User: The target is the bacterial ribosome-associated translation inhibitor RaiA.

Target sequence: MIEAITITGIKYDLDDTTKKYVTKKIGRLDRYLPKHARKSVTADVRLKEVNKDHGNKYEAEVVLTVPGGVVEASDSTVNMLAAVDIVEMKLMTQLRKYKQATMPHVGSRGVLSRFKRSYARES

Starting nanobody: QVQLVESGGGLVQAGGSLRLSCAASGSTFGFLLMGWYRQAPGKQRELVAAITSLGNIAYADSVKGRFTLSRDNAKNTVYLQMNSLKPEDTAVYYCNVRDGDEYWGQGTQVTVSS

Predicted starting complex, target first:
């Protein structure tokens, strides 16, 4: 479990249910890290209400700080816990890419030996 | 609207130093993440360093110990002090900031001559 998690509310009153949900959902993401990164990972979580022209939305933004990099995702929906679920899924996908990019390759192993690291490609 | 103003790039001899700045404006609550990426010709854009509003920092292995990232939350400004520069540090350096949306600077050229 990620132990260093900080949760901040921006125009959003954090209750205990939301804090527990985020801590559990985001805190379990260390399972997708290589073992050497699991003890150094930190999570910065920002939960905010964003006012759009057609009603309130709830935004979750999460940054994971890992050895050699950052993994970030955000999303907004009409439900804060649903936004956290979407962000957790986005982070899981990026963590799998991070783990693969840090694995050593020795010899030829078919398709894996031909892939290149592709983290930080999005813009 | 978010605006990014990058400065501090240029030409420097190997072993020299440069300090990059990126001043960001237009975010009501500030940016959770600010940092620098770089792209050399023919290569993919790569992370150099990133810092959160709470001060958590990541450095690429290739720059660790030589580069120092800092931020001023009140000014929404991030600084990259680059020491012991090498020719392989030659690239366009891009400021990157995030407040739920992602924003990129126009880029500043850093050229390190041997």
């Amino acid at each position: 479990m990620i132990e260093a998690i900080t949760i901040t509310g921006i125009k959003y009153d954090l209750d205990d249910t939301t804090k527990k949900y985020v801590t559990k959902k985001i805190g379990r993401l260390d399972r997708y890290l290589p073992k050497h990164a699991r003890k150094s990972v930190t999570a910065d979580v920002r939960l905010k209400e964003v006012n759009k022209d057609h009603g309130n939305k709830y935004e979750a933004e999460v940054v994971l700080t890992v050895p050699g990099g950052v993994v970030e995702a955000s999303d907004s929906t009409v439900n804060m816990l649903a936004a956290v679920d979407i962000v957790e899924m986005k982070l899981m996908t990026q963590l799998r890419k991070y783990k693969q990019a840090t694995m050593p390759h020795v010899g030829s192993r078919g398709v894996l030996s031909r892939f290149k690291r592709s983290y930080a490609r999005e813009s | 609207q978010v605006q990014l103003v990058e400065s501090g790039g240029g030409l420097v001899q190997a072993g020299g130093s440069l300090r990059l700045s990126c001043a960001a404006s237009g975010s009501t609550f500030g940016f959770l993440l600010m940092g620098w990426y770089r792209q050399a010709p023919g290569k993919q854009r790569e992370l150099v360093a990133a810092i959160t509003s709470l001060g958590n920092i990541a450095y690429a292995d290739s720059v660790k110990g030589r580069f120092t990232l800092s931020r001023d939350n009140a000014k929404n400004t991030v600084y990259l002090q680059m020491n012991s520069l090498k020719p392989e540090d030659t690239a366009v350096y891009y400021c990157n900031v995030r407040d739920g949306d992602e924003y990129w600077g126009q880029g500043t050229q850093v050229t390190v001559s041997s």

All structures and effects here come from computation, not experiment.

What happens in round 1, with nanobody replacements F to L at position 31 and A to Q at position 58?

Advisor: The predicted effect is strongly negative, so the starting design remains the reference, the best so far. Originally, binder F31 grazes target R46 and binder A58 rests against target G69. The variant cannot be placed reliably, leaving the cause open.

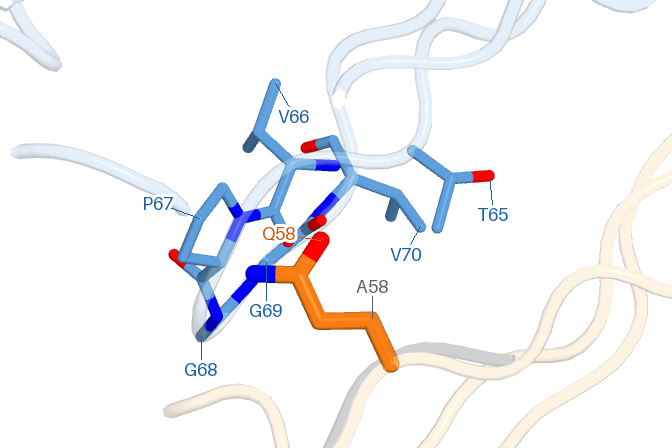
A to Q at position 58, overlaid on the earlier pose by target residues T65 to V70, with the old side chain gray, the new orange and the target blue. Here and below, any dashes link polar atoms that lie close in one sampled model; only those that persist from model to model count as bonds in the text.

User: Round 2: F to L at position 29 and G to S at position 100?

Advisor: This scores far below the reference. Binder F29 lies against target I10 and K11, and the binder's G100 backbone hydrogen-bonds to target E61 and S74. Serine might crowd that spot, but no dependable pose emerges to check.

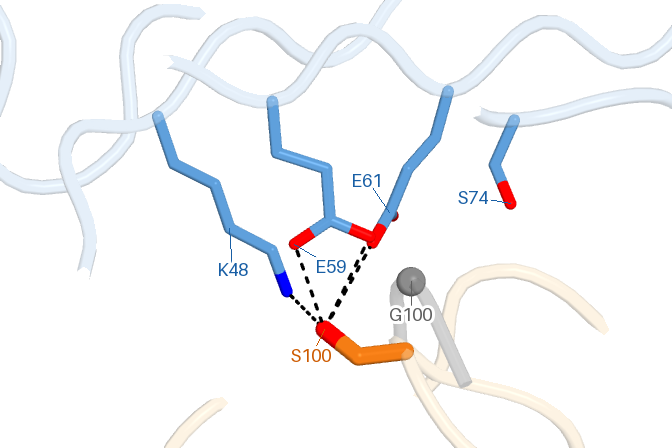
G to S at position 100, with target K48, E59, E61 and S74.

User: Round 3: L to I at position 32 and S to T at position 53?

Advisor: The calculation favors the pair, which becomes the reference. Isoleucine retains leucine's contacts with target R46, E61 and V63, while position 53 still lacks a steady partner. Binder D99 trades a backbone hydrogen bond to target K48 for salt bridges with R46 and K48, and binder R98 meets target E61, so the benefit may be indirect.

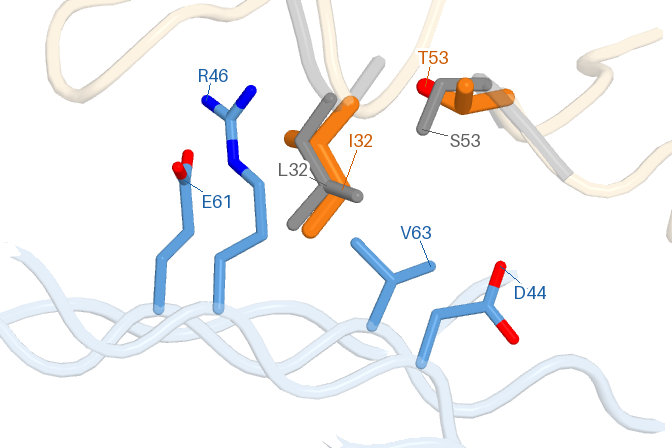
L to I at position 32 and S to T at position 53, with target D44, R46, E61 and V63.

User: Round 4: A to Y at position 58 and Y to H at position 59?

Advisor: They are computed to be highly unfavorable. In the reference, both positions sit by target G69, with binder Y59 only brushing it and G68. A ring may be too bulky at 58, though the variant has no trustworthy pose.

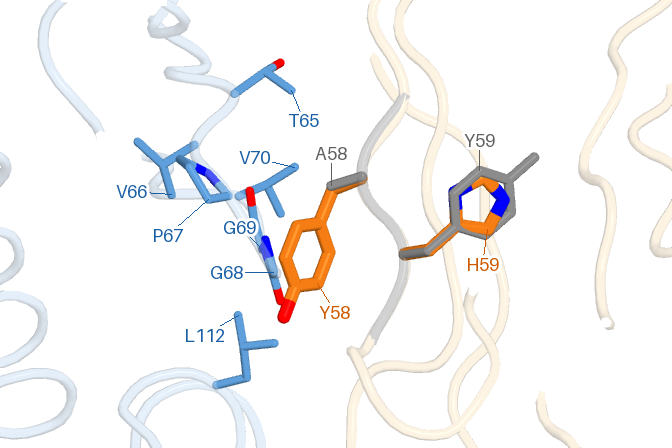
A to Y at position 58 and Y to H at position 59, overlaid on the earlier pose by target residues T65 to V70.

User: Round 5: F to Y at position 29 and Y to W at position 59?

Advisor: The predicted effect is neutral, and neither is kept. Tyrosine preserves the contacts with target I10 and K11, and backbone hydrogen bonds appear from position 29 to target R46 and from 59 to target G68. Losses may offset these: binder A50 leaves target V70, and binder N56 loses its bond to target T42 and contact with T65.

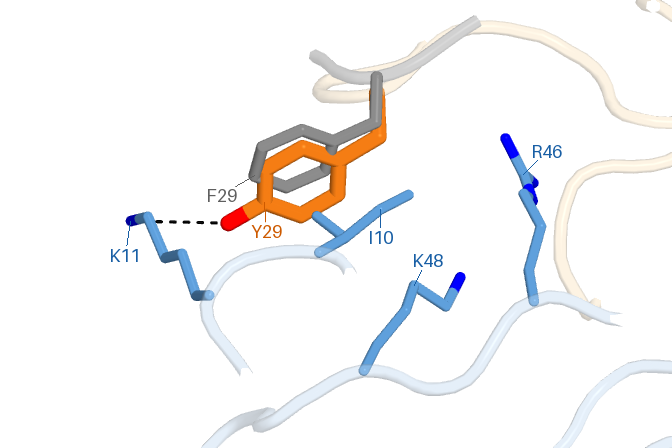
F to Y at position 29, with target I10, K11, R46 and K48.

User: Round 6: I to V at position 32 and L to F at position 33?

Advisor: The variant is predicted to bind far more weakly. Both original side chains cover target V63, and the leucine also reaches target V70. Shrinking one while enlarging the other may spoil this hydrophobic fit, but there is no reliable structure to confirm it.

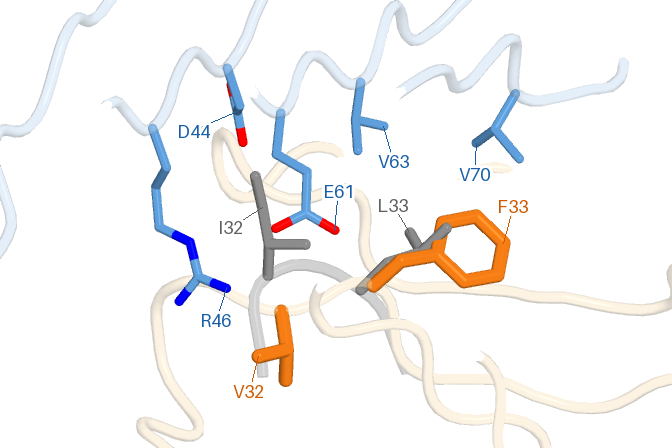
I to V at position 32 and L to F at position 33, overlaid on the earlier pose by target R46, E61, V63 and V70.

User: Round 7: F to Y at position 29 and L to S at position 54?

Advisor: This scores above the reference, and both replacements carry forward. Position 29 stays against target I10 and K11. Position 54 exchanges contact with target T6 for backbone and side-chain hydrogen bonds to target D44. A small hydroxyl suits that carboxylate and plausibly explains the gain, although serine is not tested alone.

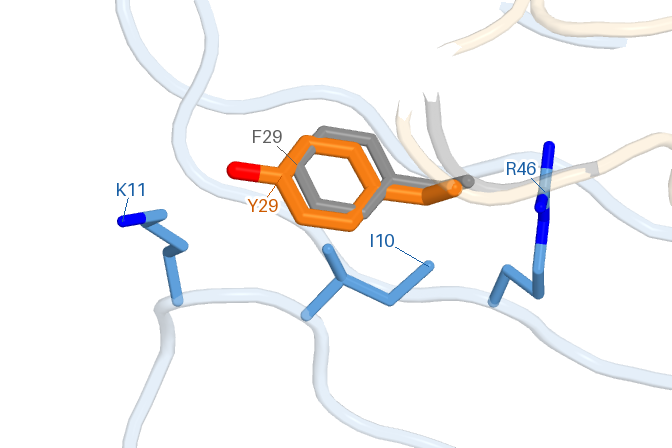
F to Y at position 29, with target I10, K11 and R46.

User: Round 8: T to N at position 53 and D to H at position 99?

Advisor: The calculation strongly disfavors them. Position 53 remains peripheral. Binder D99 forms salt bridges with target R46 and K48, whereas the mostly uncharged histidine only skims them. Losing those bridges probably outweighs any relief of repulsion from target E61.

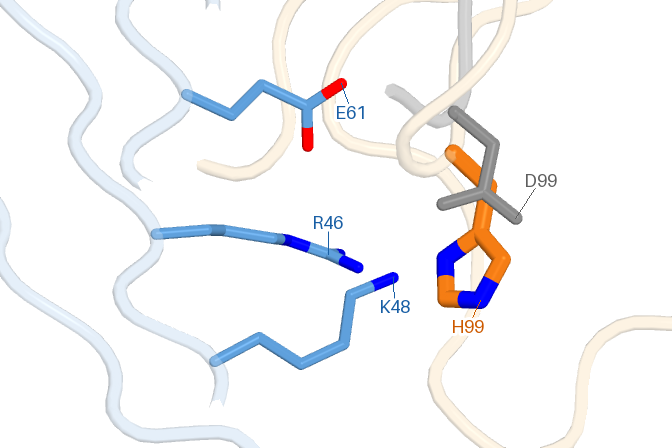
D to H at position 99, with target R46, K48 and E61.

User: Round 9: T to N at position 52?

Advisor: Its predicted effect is large and negative. Threonine hydrogen-bonds to target D44 and nestles against V63. Asparagine still touches D44 but bonds to target T65 instead and loses V63, while binder N56 loses its own bond to D44. Threonine's hydroxyl and methyl seem well matched to this mixed polar and hydrophobic spot.

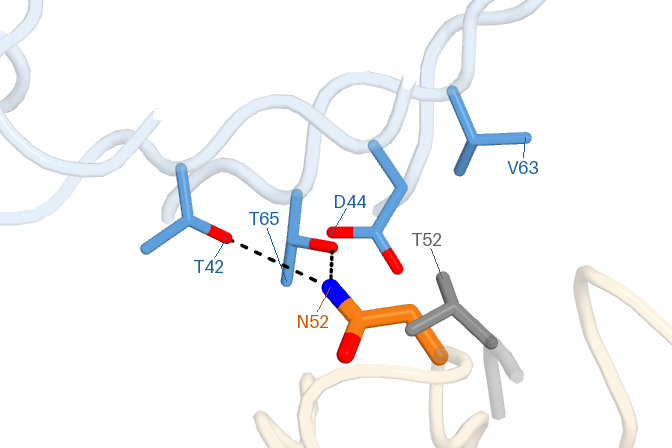
T to N at position 52, with target T42, D44, V63 and T65.

User: Round 10: S to K at position 54 and G to R at position 100?

Advisor: Much weaker binding is predicted. The hydrogen bonds from these positions to target D44, E61 and S74 vanish as the nanobody adopts another pose, with lysine near target Y21 and arginine against target M89, K90 and T93. Perhaps the original arrangement cannot accommodate one or both long side chains.

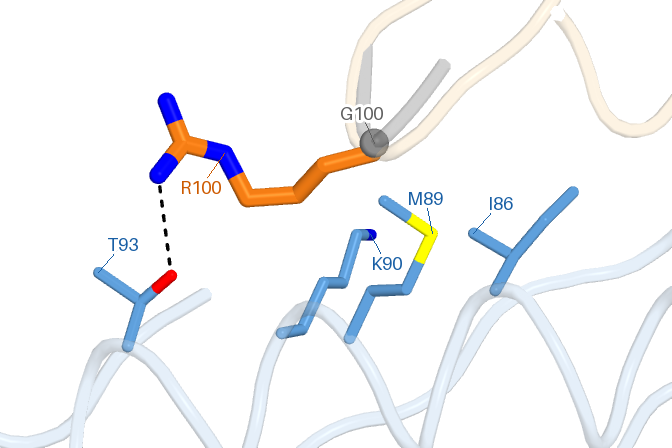
G to R at position 100, with the earlier binder overlaid on the new pose by target I86, M89, K90 and T93.

User: Round 11: T to Y at position 52?

Advisor: It scores far below the reference. No convincing pose is found, but a large ring probably cannot fit threonine's place between target D44 and V63. Like asparagine, it points to a need for a particular compact shape.

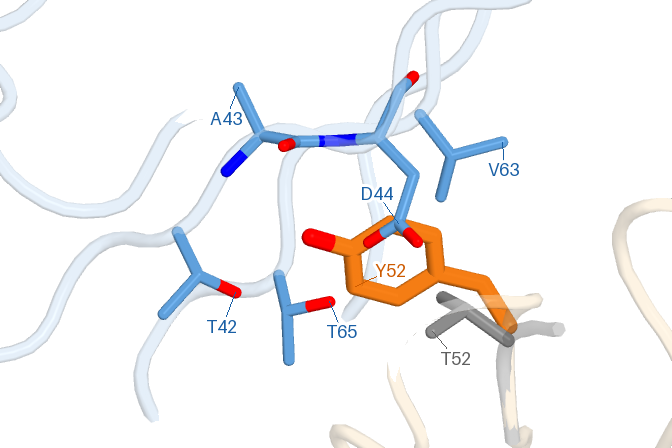
T to Y at position 52, overlaid on the earlier pose by target T42, D44, V63 and T65.

User: Round 12: I to T at position 32 and Y to F at position 59?

Advisor: The pair is computed to be unfavorable. Threonine gains a hydrogen bond to target E61 but gives up isoleucine's contacts with target D44 and V63, while position 59 stays marginal. Hydrophobic coverage at 32 appears worth more than the added bond.

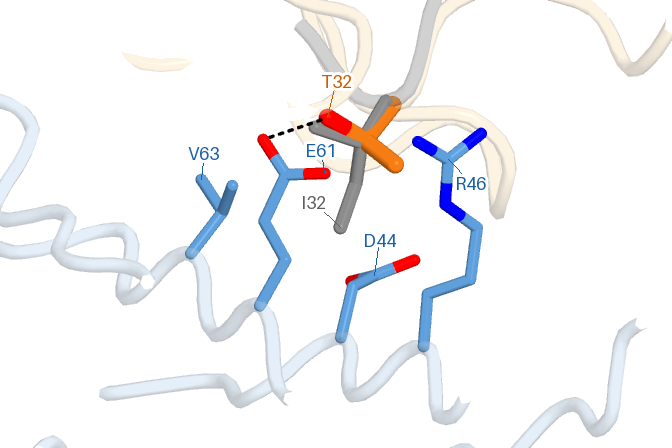
I to T at position 32, with target D44, R46, E61 and V63.

User: Round 13: Y to S at position 29 and S to N at position 54?

Advisor: This scores about level with the reference, which stands. Position 29 loses target I10 and K11 but gains a backbone hydrogen bond to target R46. Asparagine keeps a bond to target D44 and touches T6. Either the ring is dispensable or the gains compensate.

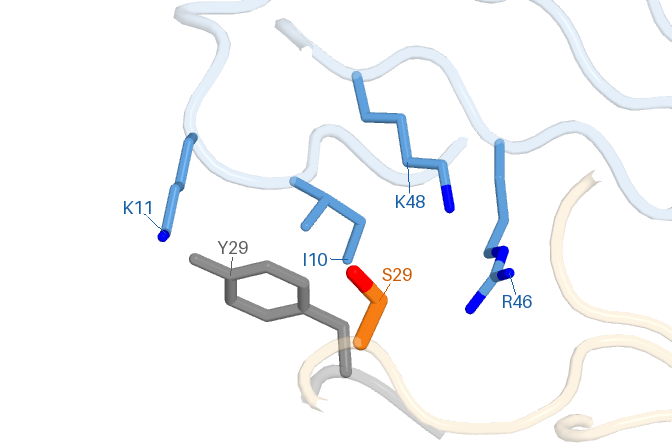
Y to S at position 29, with target I10, K11, R46 and K48.

User: Round 14: Y to W at position 29 and R to Y at position 98?

Advisor: These are heavily disfavored by the calculation. Tyrosine cannot reproduce binder R98's salt bridge to target E72, and tryptophan adds bulk by target I10 and K11. Either could matter, since the variant's placement is uncertain.

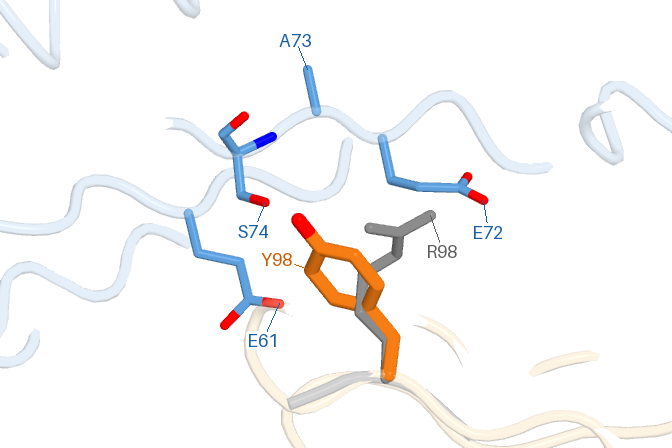
R to Y at position 98, overlaid on the earlier pose by target E61, E72, A73 and S74.

User: Round 15: G to D at position 100 and E to D at position 102?

Advisor: The predicted effect is negative. Binder D100 gains a salt bridge to target K48, but loses glycine's backbone bonds to target E61 and S74 and sits near the acidic E59 and E61, apparently a poor trade. Position 102 still puts negative charge beside target E72.

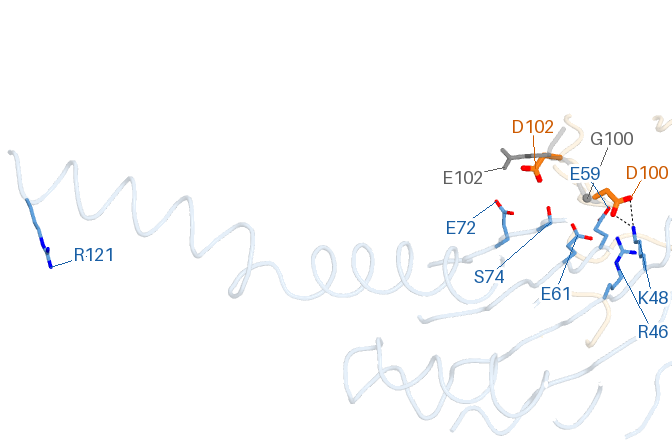
G to D at position 100 and E to D at position 102, with target K48, E59, E61, E72 and S74.

User: Round 16: G to A at position 100?

Advisor: It is predicted to bind more weakly. The backbone keeps its hydrogen bond to target E61 but loses the one to S74. Even a methyl seems to disturb a close approach or loop shape that glycine allows.

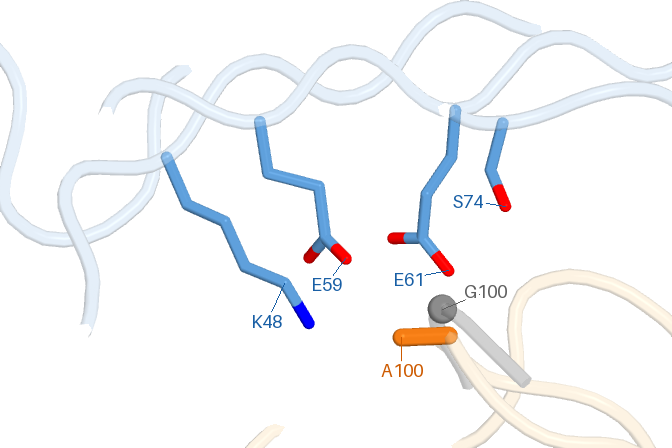
G to A at position 100, with target K48, E59, E61 and S74.

User: Round 17: E to K at position 102?

Advisor: The predicted effect is positive, making this the reference. Where glutamate faces the like charge of target E72, lysine lies against it and forms a salt bridge, the likely source of the gain. Hydrogen bonds also appear from binder R98 to target S74 and from the binder's Y29 backbone to target R46.

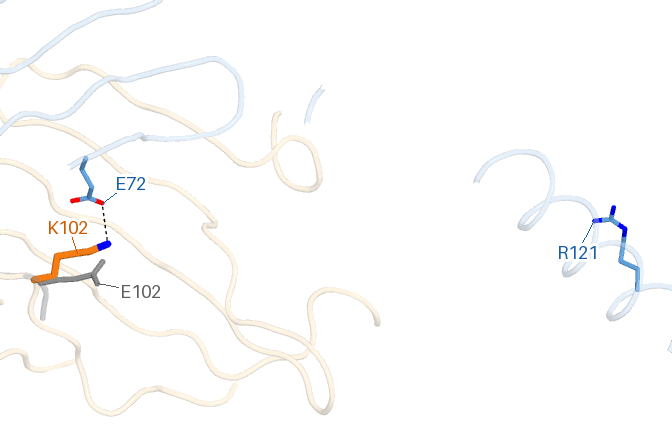
E to K at position 102, with target E72 and R121.

User: Round 18: Y to I at position 59?

Advisor: The computed effect is negligible, so tyrosine stays. Both residues make only glancing contact around target G68, which probably leaves little to gain or lose.

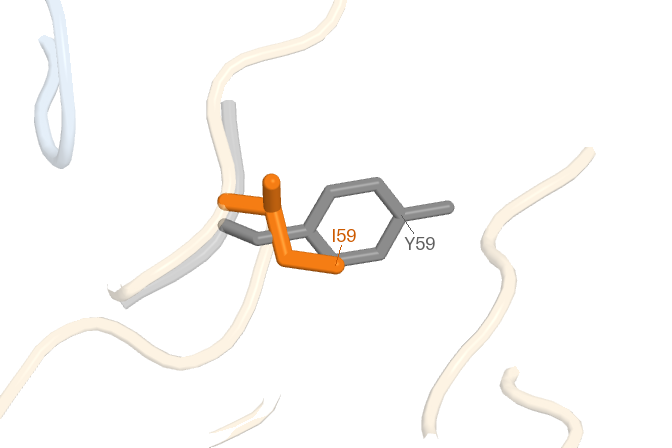
Y to I at position 59, with no target residue near enough to draw.

User: Which design is best overall?

Advisor: The round 17 design, which scores far above the start. It carries F to Y at position 29, L to I at position 32, S to T at position 53, L to S at position 54 and E to K at position 102, and its interface is modelled with confidence.

Final sequence: QVQLVESGGGLVQAGGSLRLSCAASGSTYGFILMGWYRQAPGKQRELVAAITTSGNIAYADSVKGRFTLSRDNAKNTVYLQMNSLKPEDTAVYYCNVRDGDKYWGQGTQVTVSS

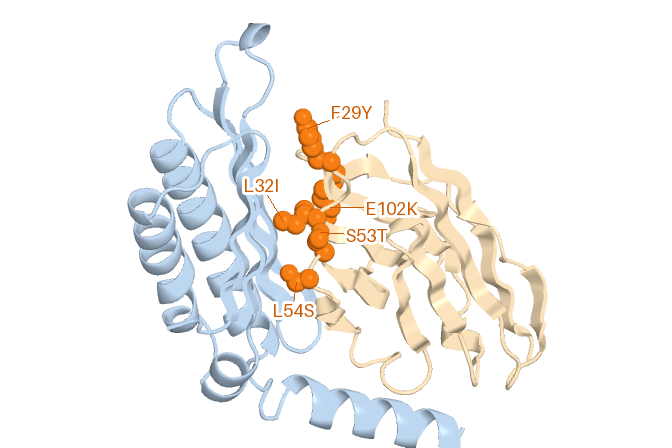
The final complex, with the target pale blue, the binder pale orange and the replaced side chains as orange spheres.

User: What does this target want from a binder?

Advisor: The predictions favor aliphatic side chains, binder I32 and L33, over target V63 and V70, beside compact polar ones, binder T52, S54 and N56, that hydrogen-bond to target D44. In CDR3 they favor complementary charges: binder D99 facing target R46 and K48, and binder R98 and K102 facing target E72. Glycine at 100 lets the backbone reach target E61 and S74.

Binder positions 29 and 59 appear more tolerant. The calculations argue against enlarging 52, adding a side chain at 100 or leaving an acid at 102. Less certainly, because the evidence comes from paired replacements, they discourage bulk at 33 or 58, polarity at 32 and removing the charge at 98 or 99.